# Reading a minibinder interface on a Rieske protein

The target was a bacterial Rieske domain-containing protein, possibly one domain of a longer chain. Its binding site spanned strands, loops and short helices, with many acidic side chains surrounding exposed hydrophobic patches.

Target sequence: MSEVEYHPVAKVGDLGEEDVMAVFVGEEEIALYNIEGQYFATHGICTHEDIGLADGFVEGDLIECPLHSACFEIKTGKAVTPPAEIDLKTYPVKVEGDTIYVGVEQSI

Starting binder sequence: QDEDEDEDEEFYNFMKDFFKQLREARRAAARKGIKGYIVFIKEGGKFKIDYEKDPRKARRLSKRFFRRYRAKFKRAYRRYLRRRRRRRQ

Structure prediction before any mutation:
Amino acid sequence: MSEVEYHPVAKVGDLGEEDVMAVFVGEEEIALYNIEGQYFATHGICTHEDIGLADGFVEGDLIECPLHSACFEIKTGKAVTPPAEIDLKTYPVKVEGDTIYVGVEQSI
Amino acid sequence: QDEDEDEDEEFYNFMKDFFKQLREARRAAARKGIKGYIVFIKEGGKFKIDYEKDPRKARRLSKRFFRRYRAKFKRAYRRYLRRRRRRRQ
């Protein structure tokens, strides 16, 4: 049983395919991705340095940090290439109508 | 003294600072409910951030902008790392 609260963060039209944008839930900066019409979300800050992943490059199922070329797997958050060593947190995403929601844990 | 390494380090530090500014600008925009903004270079090489109502246009322009510098970043970062190794010896 999940204890997540879903927050509206964007419209479907806000983000094109093979792309990323930053969204916020409170103080939480989150990277939202559109991969072949499906939406995914990770923590928005590269775990190697204080750099926003929304400024990076989507390459297939990977997000590349724009400064140090650290790569992460979008669907799982897994760190794939150096200098990335720590995985990104991921968040569940759902779409209802034309609105994209991101789930954030509330009770922790 | 290697002038190419100094220029690469200068560019690397400039871009680190710019990415921090962009992150702060993005957070500030979010507090105001602003969804779209763009990044561009003014003539003279200075980076600028401005408001853009259309988030898809903003993304298209920003992505094109950073992709133009992608190879230069990788080159500068690799040279920066090599310079740090030489200092350790």
């Amino acid at each position: 049983m999940s204890e997540v609260e879903y927050h509206p963060v964007a419209k479907v039209g806000d983000l094109g395919e093979e792309d990323v944008m930053a969204v916020f839930v409170g103080e939480e900066e989150i990277a939202l991705y559109n991969i072949e019409g499906q939406y995914f979300a990770t923590h928005g800050i590269c775990t190697h340095e204080d750099i926003g992943l929304a400024d990076g490059f989507v390459e297939g199922d990977l997000i590349e940090c724009p400064l140090h070329s650290a790569c992460f797997e979008i669907k799982t958050g897994k760190a794939v290439t150096p200098p990335a060593e720590i995985d990104l947190k991921t968040y569940p995403v759902k779409v209802e109508g034309d609105t994209i929601y991101v789930g954030v844990e509330q009770s922790i | 003294q290697d002038e190419d390494e100094d220029e690469d380090e200068e560019f690397y530090n400039f871009m680190k600072d710019f990415f921090k500014q962009l992150r702060e600008a993005r957070r500030a925009a979010a507090r105001k409910g602003i969804k779209g903004y763009i990044v561009f270079i003014k003539e003279g090489g200075k980076f600028k951030i401005d408001y853009e109502k259309d988030p898809r246009k903003a993304r298209r322009l920003s992505k094109r902008f950073f992709r133009r510098y992608r190879a230069k970043f990788k080159r500068a970062y690799r040279r920066y790392l090599r310079r740090r190794r030489r200092r350790r010896q």

The 89-residue binder met this site mainly through two helices. Every structure was a prediction, and every verdict on binding was computed from those models rather than measured. Each mutant was built on, and compared with, the best design so far, called the reference. Swaps always refer to the binder, and target residues are labelled as such.

## Mutant 1

K16F/R23N/A30L, all in helix 1, was computed to be unfavorable. Lys16 and Arg23 had formed salt bridges with target Glu49 and Glu29. Phe16 offered only packing, Asn23 hydrogen-bonded to target backbone, and Leu30 stayed against target Phe24. The new contacts apparently could not replace the charge pairs.

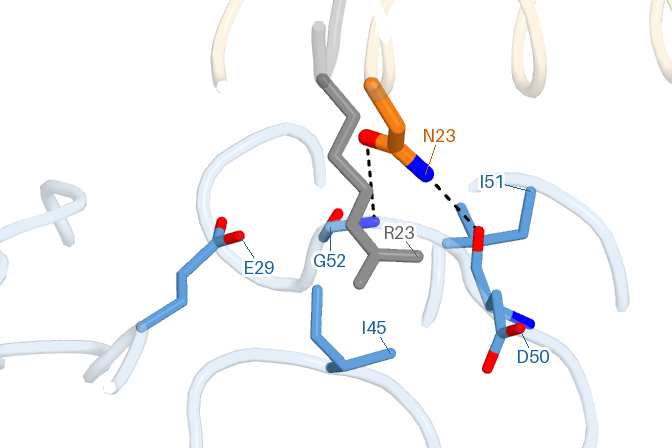
R23N near target Glu29, Asp50 and Gly52, with the old side chain gray, the new one orange and target residues blue. The close-ups each come from a single predicted structure, whose polar contacts are dashed; the description keeps to bonds found in a majority of the models.

## Mutant 2

L22I/R27Y made no appreciable computed difference and was not kept. In helix 1, Ile22 drew away from target Asp55. Tyr27 gave up target Phe24 and Glu29 for a hydrogen bond to target Glu27, perhaps an even trade.

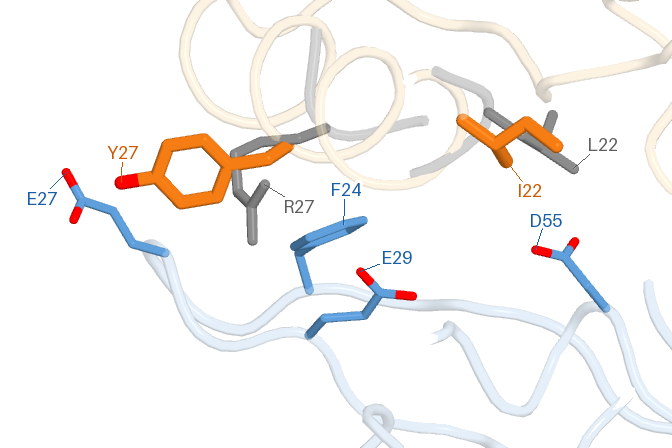
R27Y and L22I with target Phe24, Glu27, Glu29 and Asp55.

## Mutant 3

F66M/F73I/R79A, in helix 2, was computed to be favorable and became the reference. Met66 left target Asp55 but stayed on target Phe57. Ile73 settled against target Leu67, which Phe73 had only grazed, while position 79 had no lasting contact. A better aliphatic fit may have outweighed the salt bridges lost by binder Arg23 and Lys63.

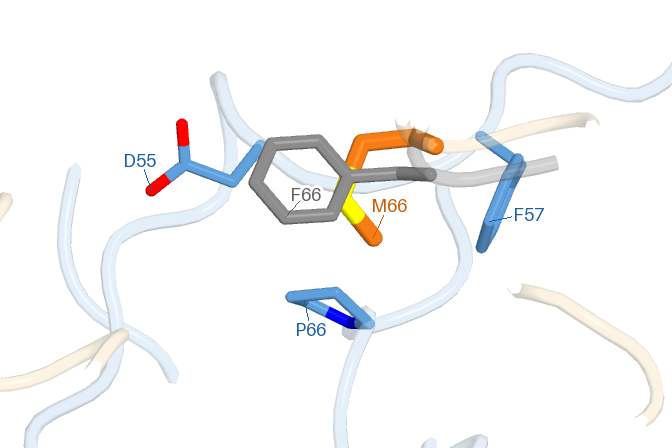
F66M beside target Asp55, Phe57 and Pro66.

## Mutant 4

Y12N/K16H/K20A was computed to be strongly unfavorable. In helix 1, Tyr12 had rested on target Leu67 and hydrogen-bonded to target His68, while Lys16 had paired with target Glu49. Lys20 had lacked a regular partner. The mutant could not be placed reliably, so its new contacts were unknown.

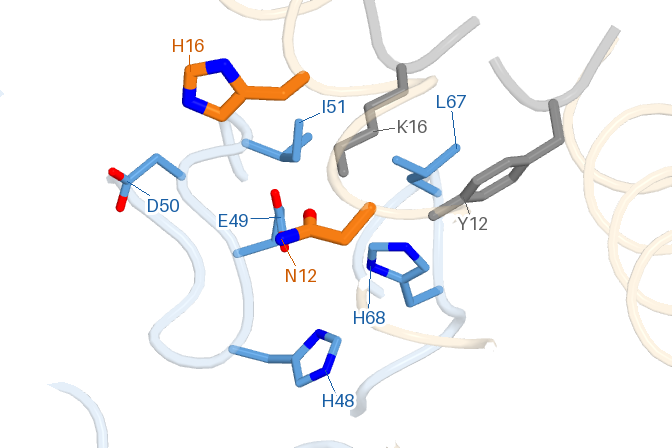
Y12N and K16H overlaid on the reference pose, near target Glu49, Leu67 and His68.

## Mutant 5

For R26A/Y37W/R59Y, the computed result was strongly unfavorable. Arg26 in helix 1 and Arg59 in helix 2 had bridged to target Asp55 and Asp19, and Tyr37 in strand 1 had touched target Met21. No dependable pose emerged, possibly because both helices lost a charged anchor.

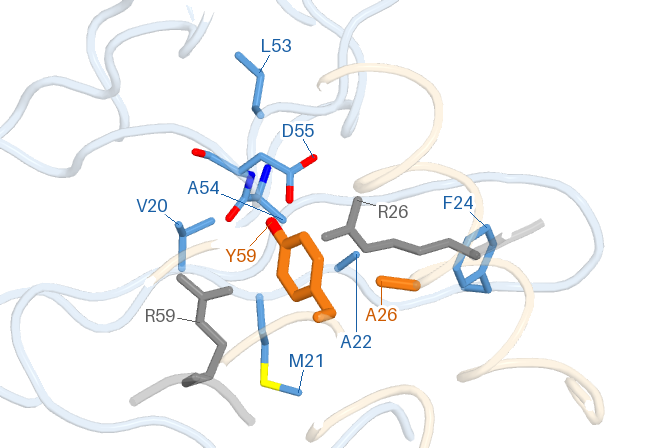
R59Y and R26A overlaid on the reference pose, near target Val20, Met21, Phe24 and Asp55.

## Mutant 6

R26K/R70Y/Y77Q was computed to be highly unfavorable. Lys26 kept the bridge to target Asp55 but lost target Phe24, a ring that suits arginine's flat guanidinium group. In helix 2, Tyr70 forfeited bridges to target Glu59 and Glu64. Gln77 added a hydrogen bond to the backbone of target Pro66, evidently too little compensation.

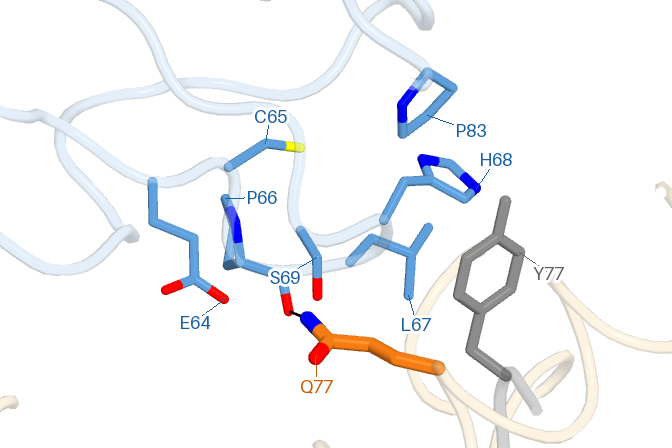
Y77Q beside target Pro66, Leu67 and His68.

## Mutant 7

D6E/R56K/M66I was computed to be roughly neutral, so the reference stood. In helix 2, Lys56 lost most of arginine's hold on target Gly13 through Leu15, while Ile66 added packing against target Asp55. Position 6 had no stable contact. New salt bridges from binder Arg23 and Arg27 may have offset the loss.

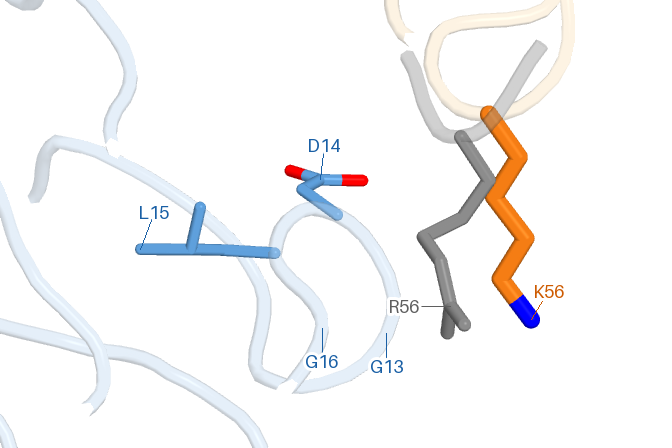
R56K near target Gly13, Asp14 and Leu15.

## Mutant 8

The computed effect of L22Y/F40W/R56L was unfavorable. Tyr22 gained packing against target Asp55, and Trp40 in strand 1 found no regular partner. Leu56 preserved arginine's packing but lost its hydrogen bond to target Gly13. That bond also vanished in neutral mutant 7, so the cause remained unclear.

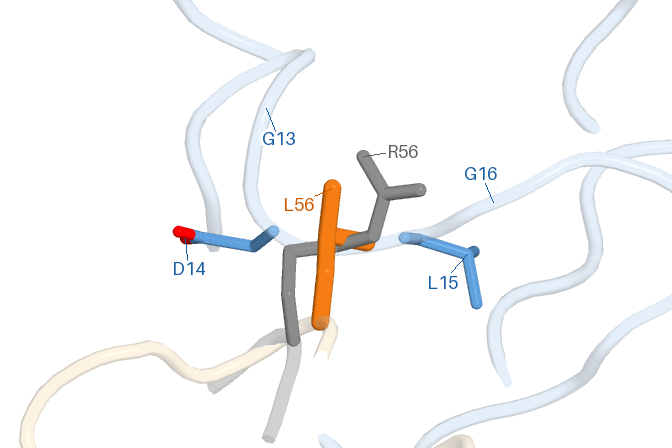
R56L near target Gly13, Asp14 and Leu15.

## Mutant 9

Y12K/K63I/R67Q was computed to be strongly unfavorable. It removed the Tyr12 ring from target Leu67 and His68, along with helix 2 charges beside target Asp19 and Glu59. Either loss could have mattered, but the modelled placement was too uncertain to reveal new contacts.

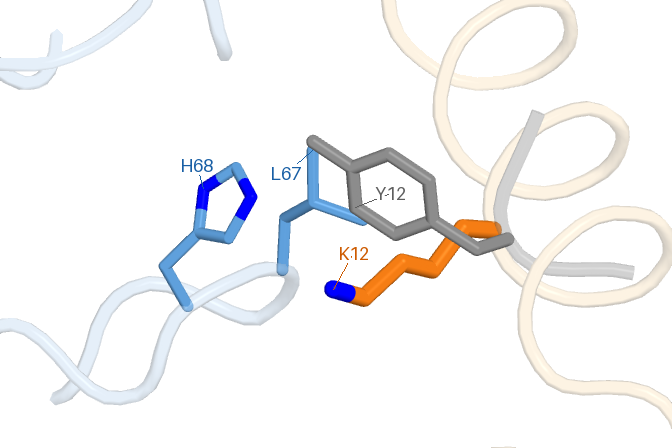
Y12K with target Leu67 and His68.

## Mutant 10

A71P/K74R/Y77L, in helix 2, left the computed standing about the same and was not retained. Arg74 kept the bridge to target Glu64 while losing a hydrogen bond to target Ser69. Leu77 lay against target His68 as tyrosine had, suggesting that nonpolar packing sufficed there. Position 71 stayed out of steady contact.

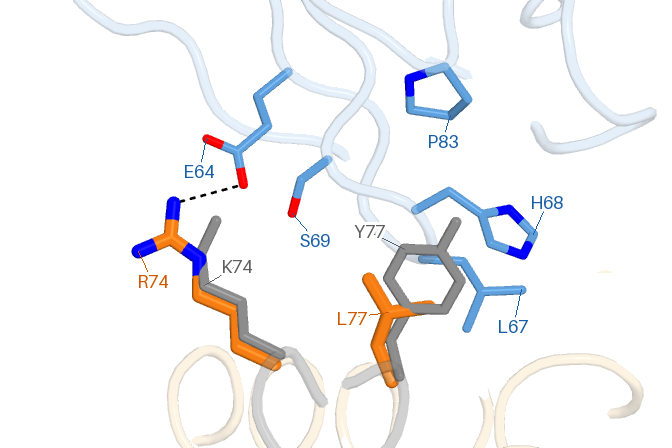
Y77L and K74R near target Glu64, His68 and Ser69.

## Mutant 11

F19I/K20A/R70M was computed to be unfavorable. In helix 1, Phe19 had spanned target Ile51, Asp55, Pro66 and Leu67, whereas β-branched Ile19 reached only the proline and leucine. Met70 stayed on target Phe57 but could not pair with target Glu59 or Glu64. Position 20 had no steady contact to lose.

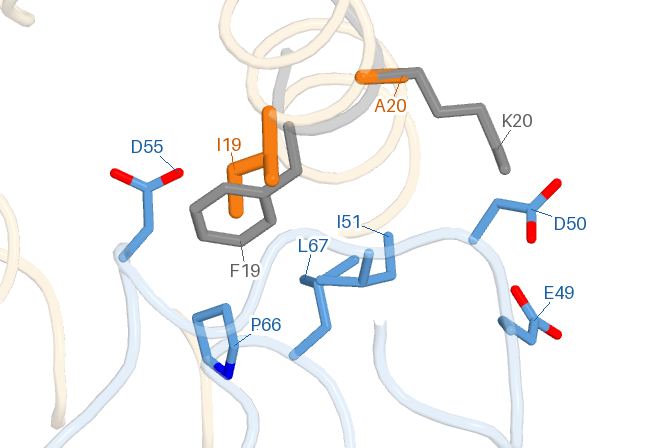
F19I and K20A with target Glu49, Ile51, Asp55, Pro66 and Leu67.

## Mutant 12

D17K/A30H/F40M was computed to be favorable, and all three swaps were carried forward. His30 in helix 1 kept alanine's contact with target Phe24 and added a hydrogen bond to the backbone of target Gly26. Met40 newly reached target Asp55. Lys17 had no fixed partner, though its charge may have suited the acidic surface.

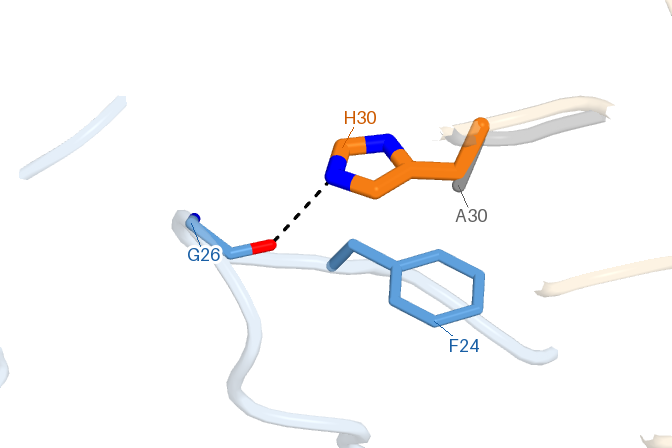
A30H beside target Phe24 and Gly26.

## Mutant 13

With K16V/R23H/R26W, the computed outcome was strongly unfavorable. Val16 still touched target Leu67, His23 hydrogen-bonded to target Glu29, and Trp26 covered target Ala22 and Phe24. All three positions lost their salt bridges, however, suggesting that helix 1 needed charge as well as packing.

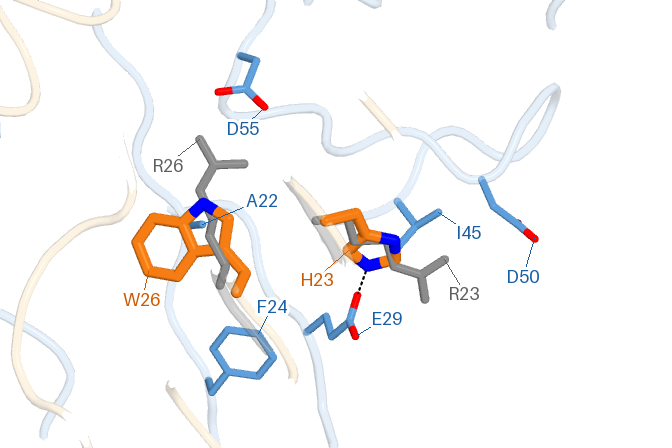
R23H and R26W near target Phe24, Glu29, Asp50 and Asp55.

## Mutant 14

D6E/F19L was computed to be favorable and replaced the reference. Leu19 reached the same target residues as phenylalanine, including the Ile51 and Asp55 that isoleucine had missed. Elsewhere, binder Arg67 engaged target Phe57 and Glu59, while binder Met40 left target Asp55. Because Glu6 made no lasting contact, leucine's shape was the likelier cause, although it was never tested alone.

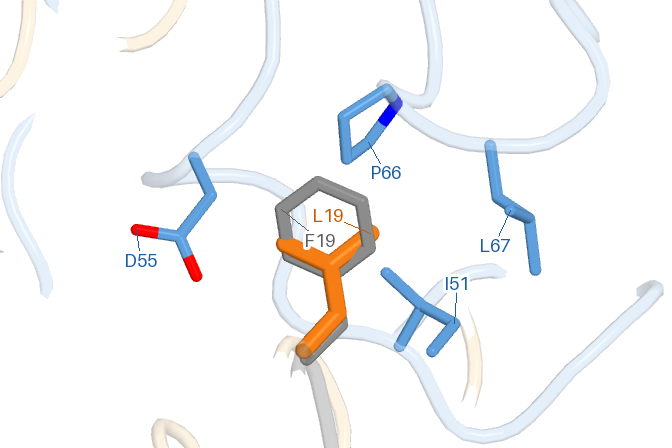
F19L among target Ile51, Asp55, Pro66 and Leu67.

## Mutant 15

L19F/R56K/M66R was computed to be unfavorable. Phe19 kept leucine's partners, Lys56 retained only target Gly13, and Arg66 gained a salt bridge to target Asp19. Binder Arg59 meanwhile lost its hydrogen bond to target Ala54, so the added charge may have disturbed an existing network.

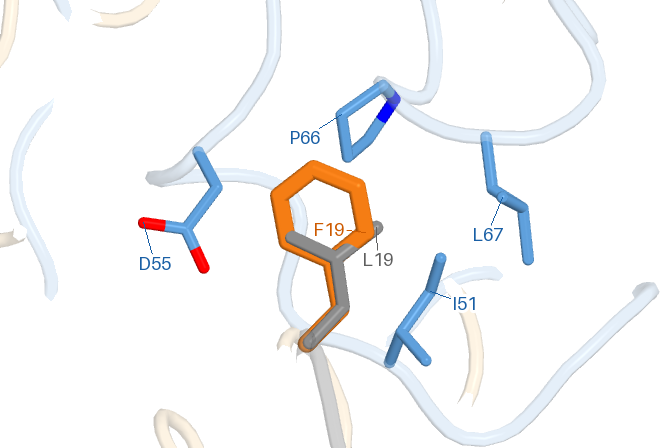
L19F among target Ile51, Asp55, Pro66 and Leu67.

## Mutant 16

R26P/R67E gave a highly unfavorable computed result. The arginines had paired with target Asp55 and Glu59, and no trustworthy pose remained without them. Proline probably distorted helix 1, while Glu67 would have faced a like charge.

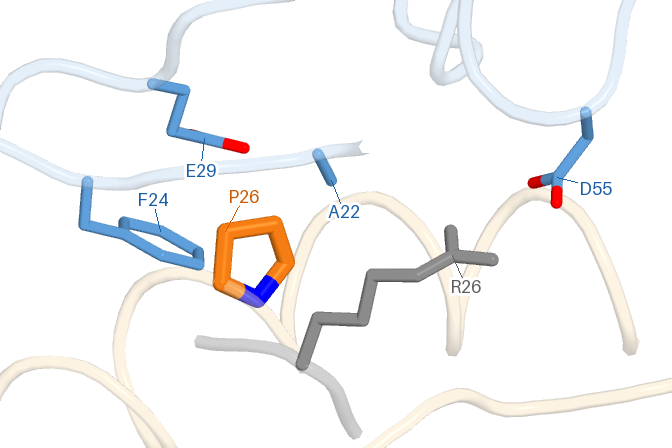
R26P overlaid on the reference pose, near target Phe24, Glu29 and Asp55.

## Mutant 17

R59W/R67M/R70H, in helix 2, was computed to be unfavorable. Trp59 still packed but lost the bridge to target Asp19 and the backbone hydrogen bonds to target Val20 and Ala54. Met67 and His70 stayed on target Phe57 without salt bridges. A hydrogen bond from His70 to target Glu64 seemed an insufficient substitute.

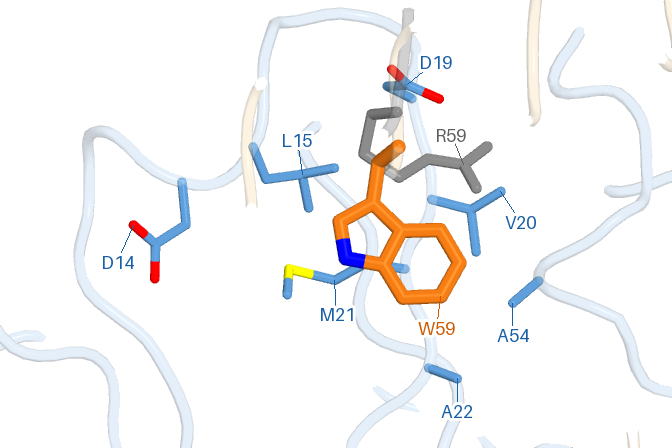
R59W near target Asp19, Val20, Met21 and Ala54.

## Mutant 18

Y12Q/R23Y/Y77Q was computed to be strongly unfavorable. Gln12 exchanged ring packing on target Leu67 and His68 for a backbone hydrogen bond, and Tyr23 lost the bridge to target Glu29. Gln77 gained hydrogen bonds around target Pro66, but such bonds compete with water and may have repaid little.

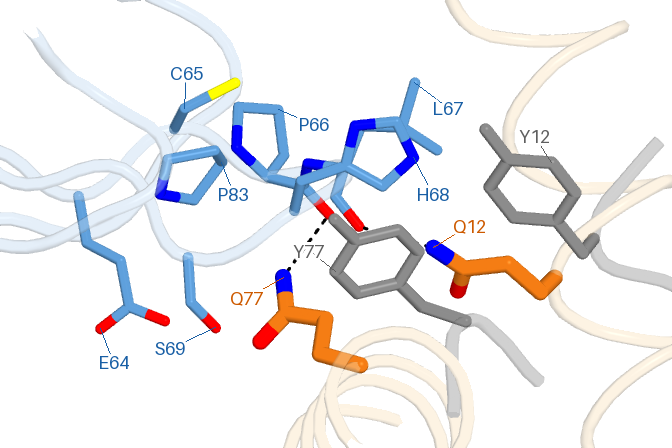
Y77Q and Y12Q near target Pro66, Leu67, His68 and Ser69.

## What the predictions favored

The best design was mutant 14, which carried D6E/D17K/F19L/A30H/F40M/F66M/F73I/R79A. It was computed to be far more favorable than the start, with a confidently predicted interface.

Final binder sequence: QDEDEEEDEEFYNFMKKFLKQLREARRAAHRKGIKGYIVMIKEGGKFKIDYEKDPRKARRLSKRFMRRYRAKIKRAYRAYLRRRRRRRQ

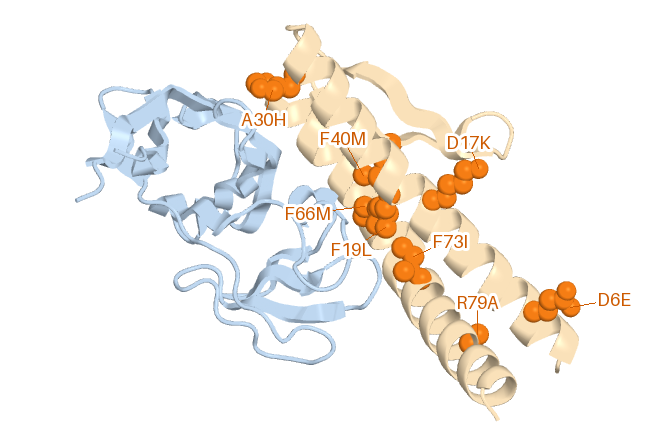
The final complex, with the target pale blue, the binder pale orange and side chains that differ from the start as orange spheres.

The predictions favored positive side chains facing the target's acids: Lys16, Arg23 and Arg26 on helix 1, and Arg59, Arg67 and Arg70 on helix 2. Each combined a salt bridge with packing against a hydrophobic target residue. Every mutant that replaced one fared worse, although the swaps always came in groups.

Around target Pro66, Leu67 and His68, the favored binder residues were aromatic Tyr12, aliphatic Leu19 and Ile73, and tyrosine or leucine at 77. Favorable mutants also placed flexible Met66 on target Phe57 and hydrogen-bonding His30 beside target Phe24.

The changes to avoid, on these predictions, were polar nonaromatic residues at 12, glutamine at 77, any of the tested replacements for Arg26 (even lysine), and trading the anchoring salt bridges for hydrophobic bulk alone.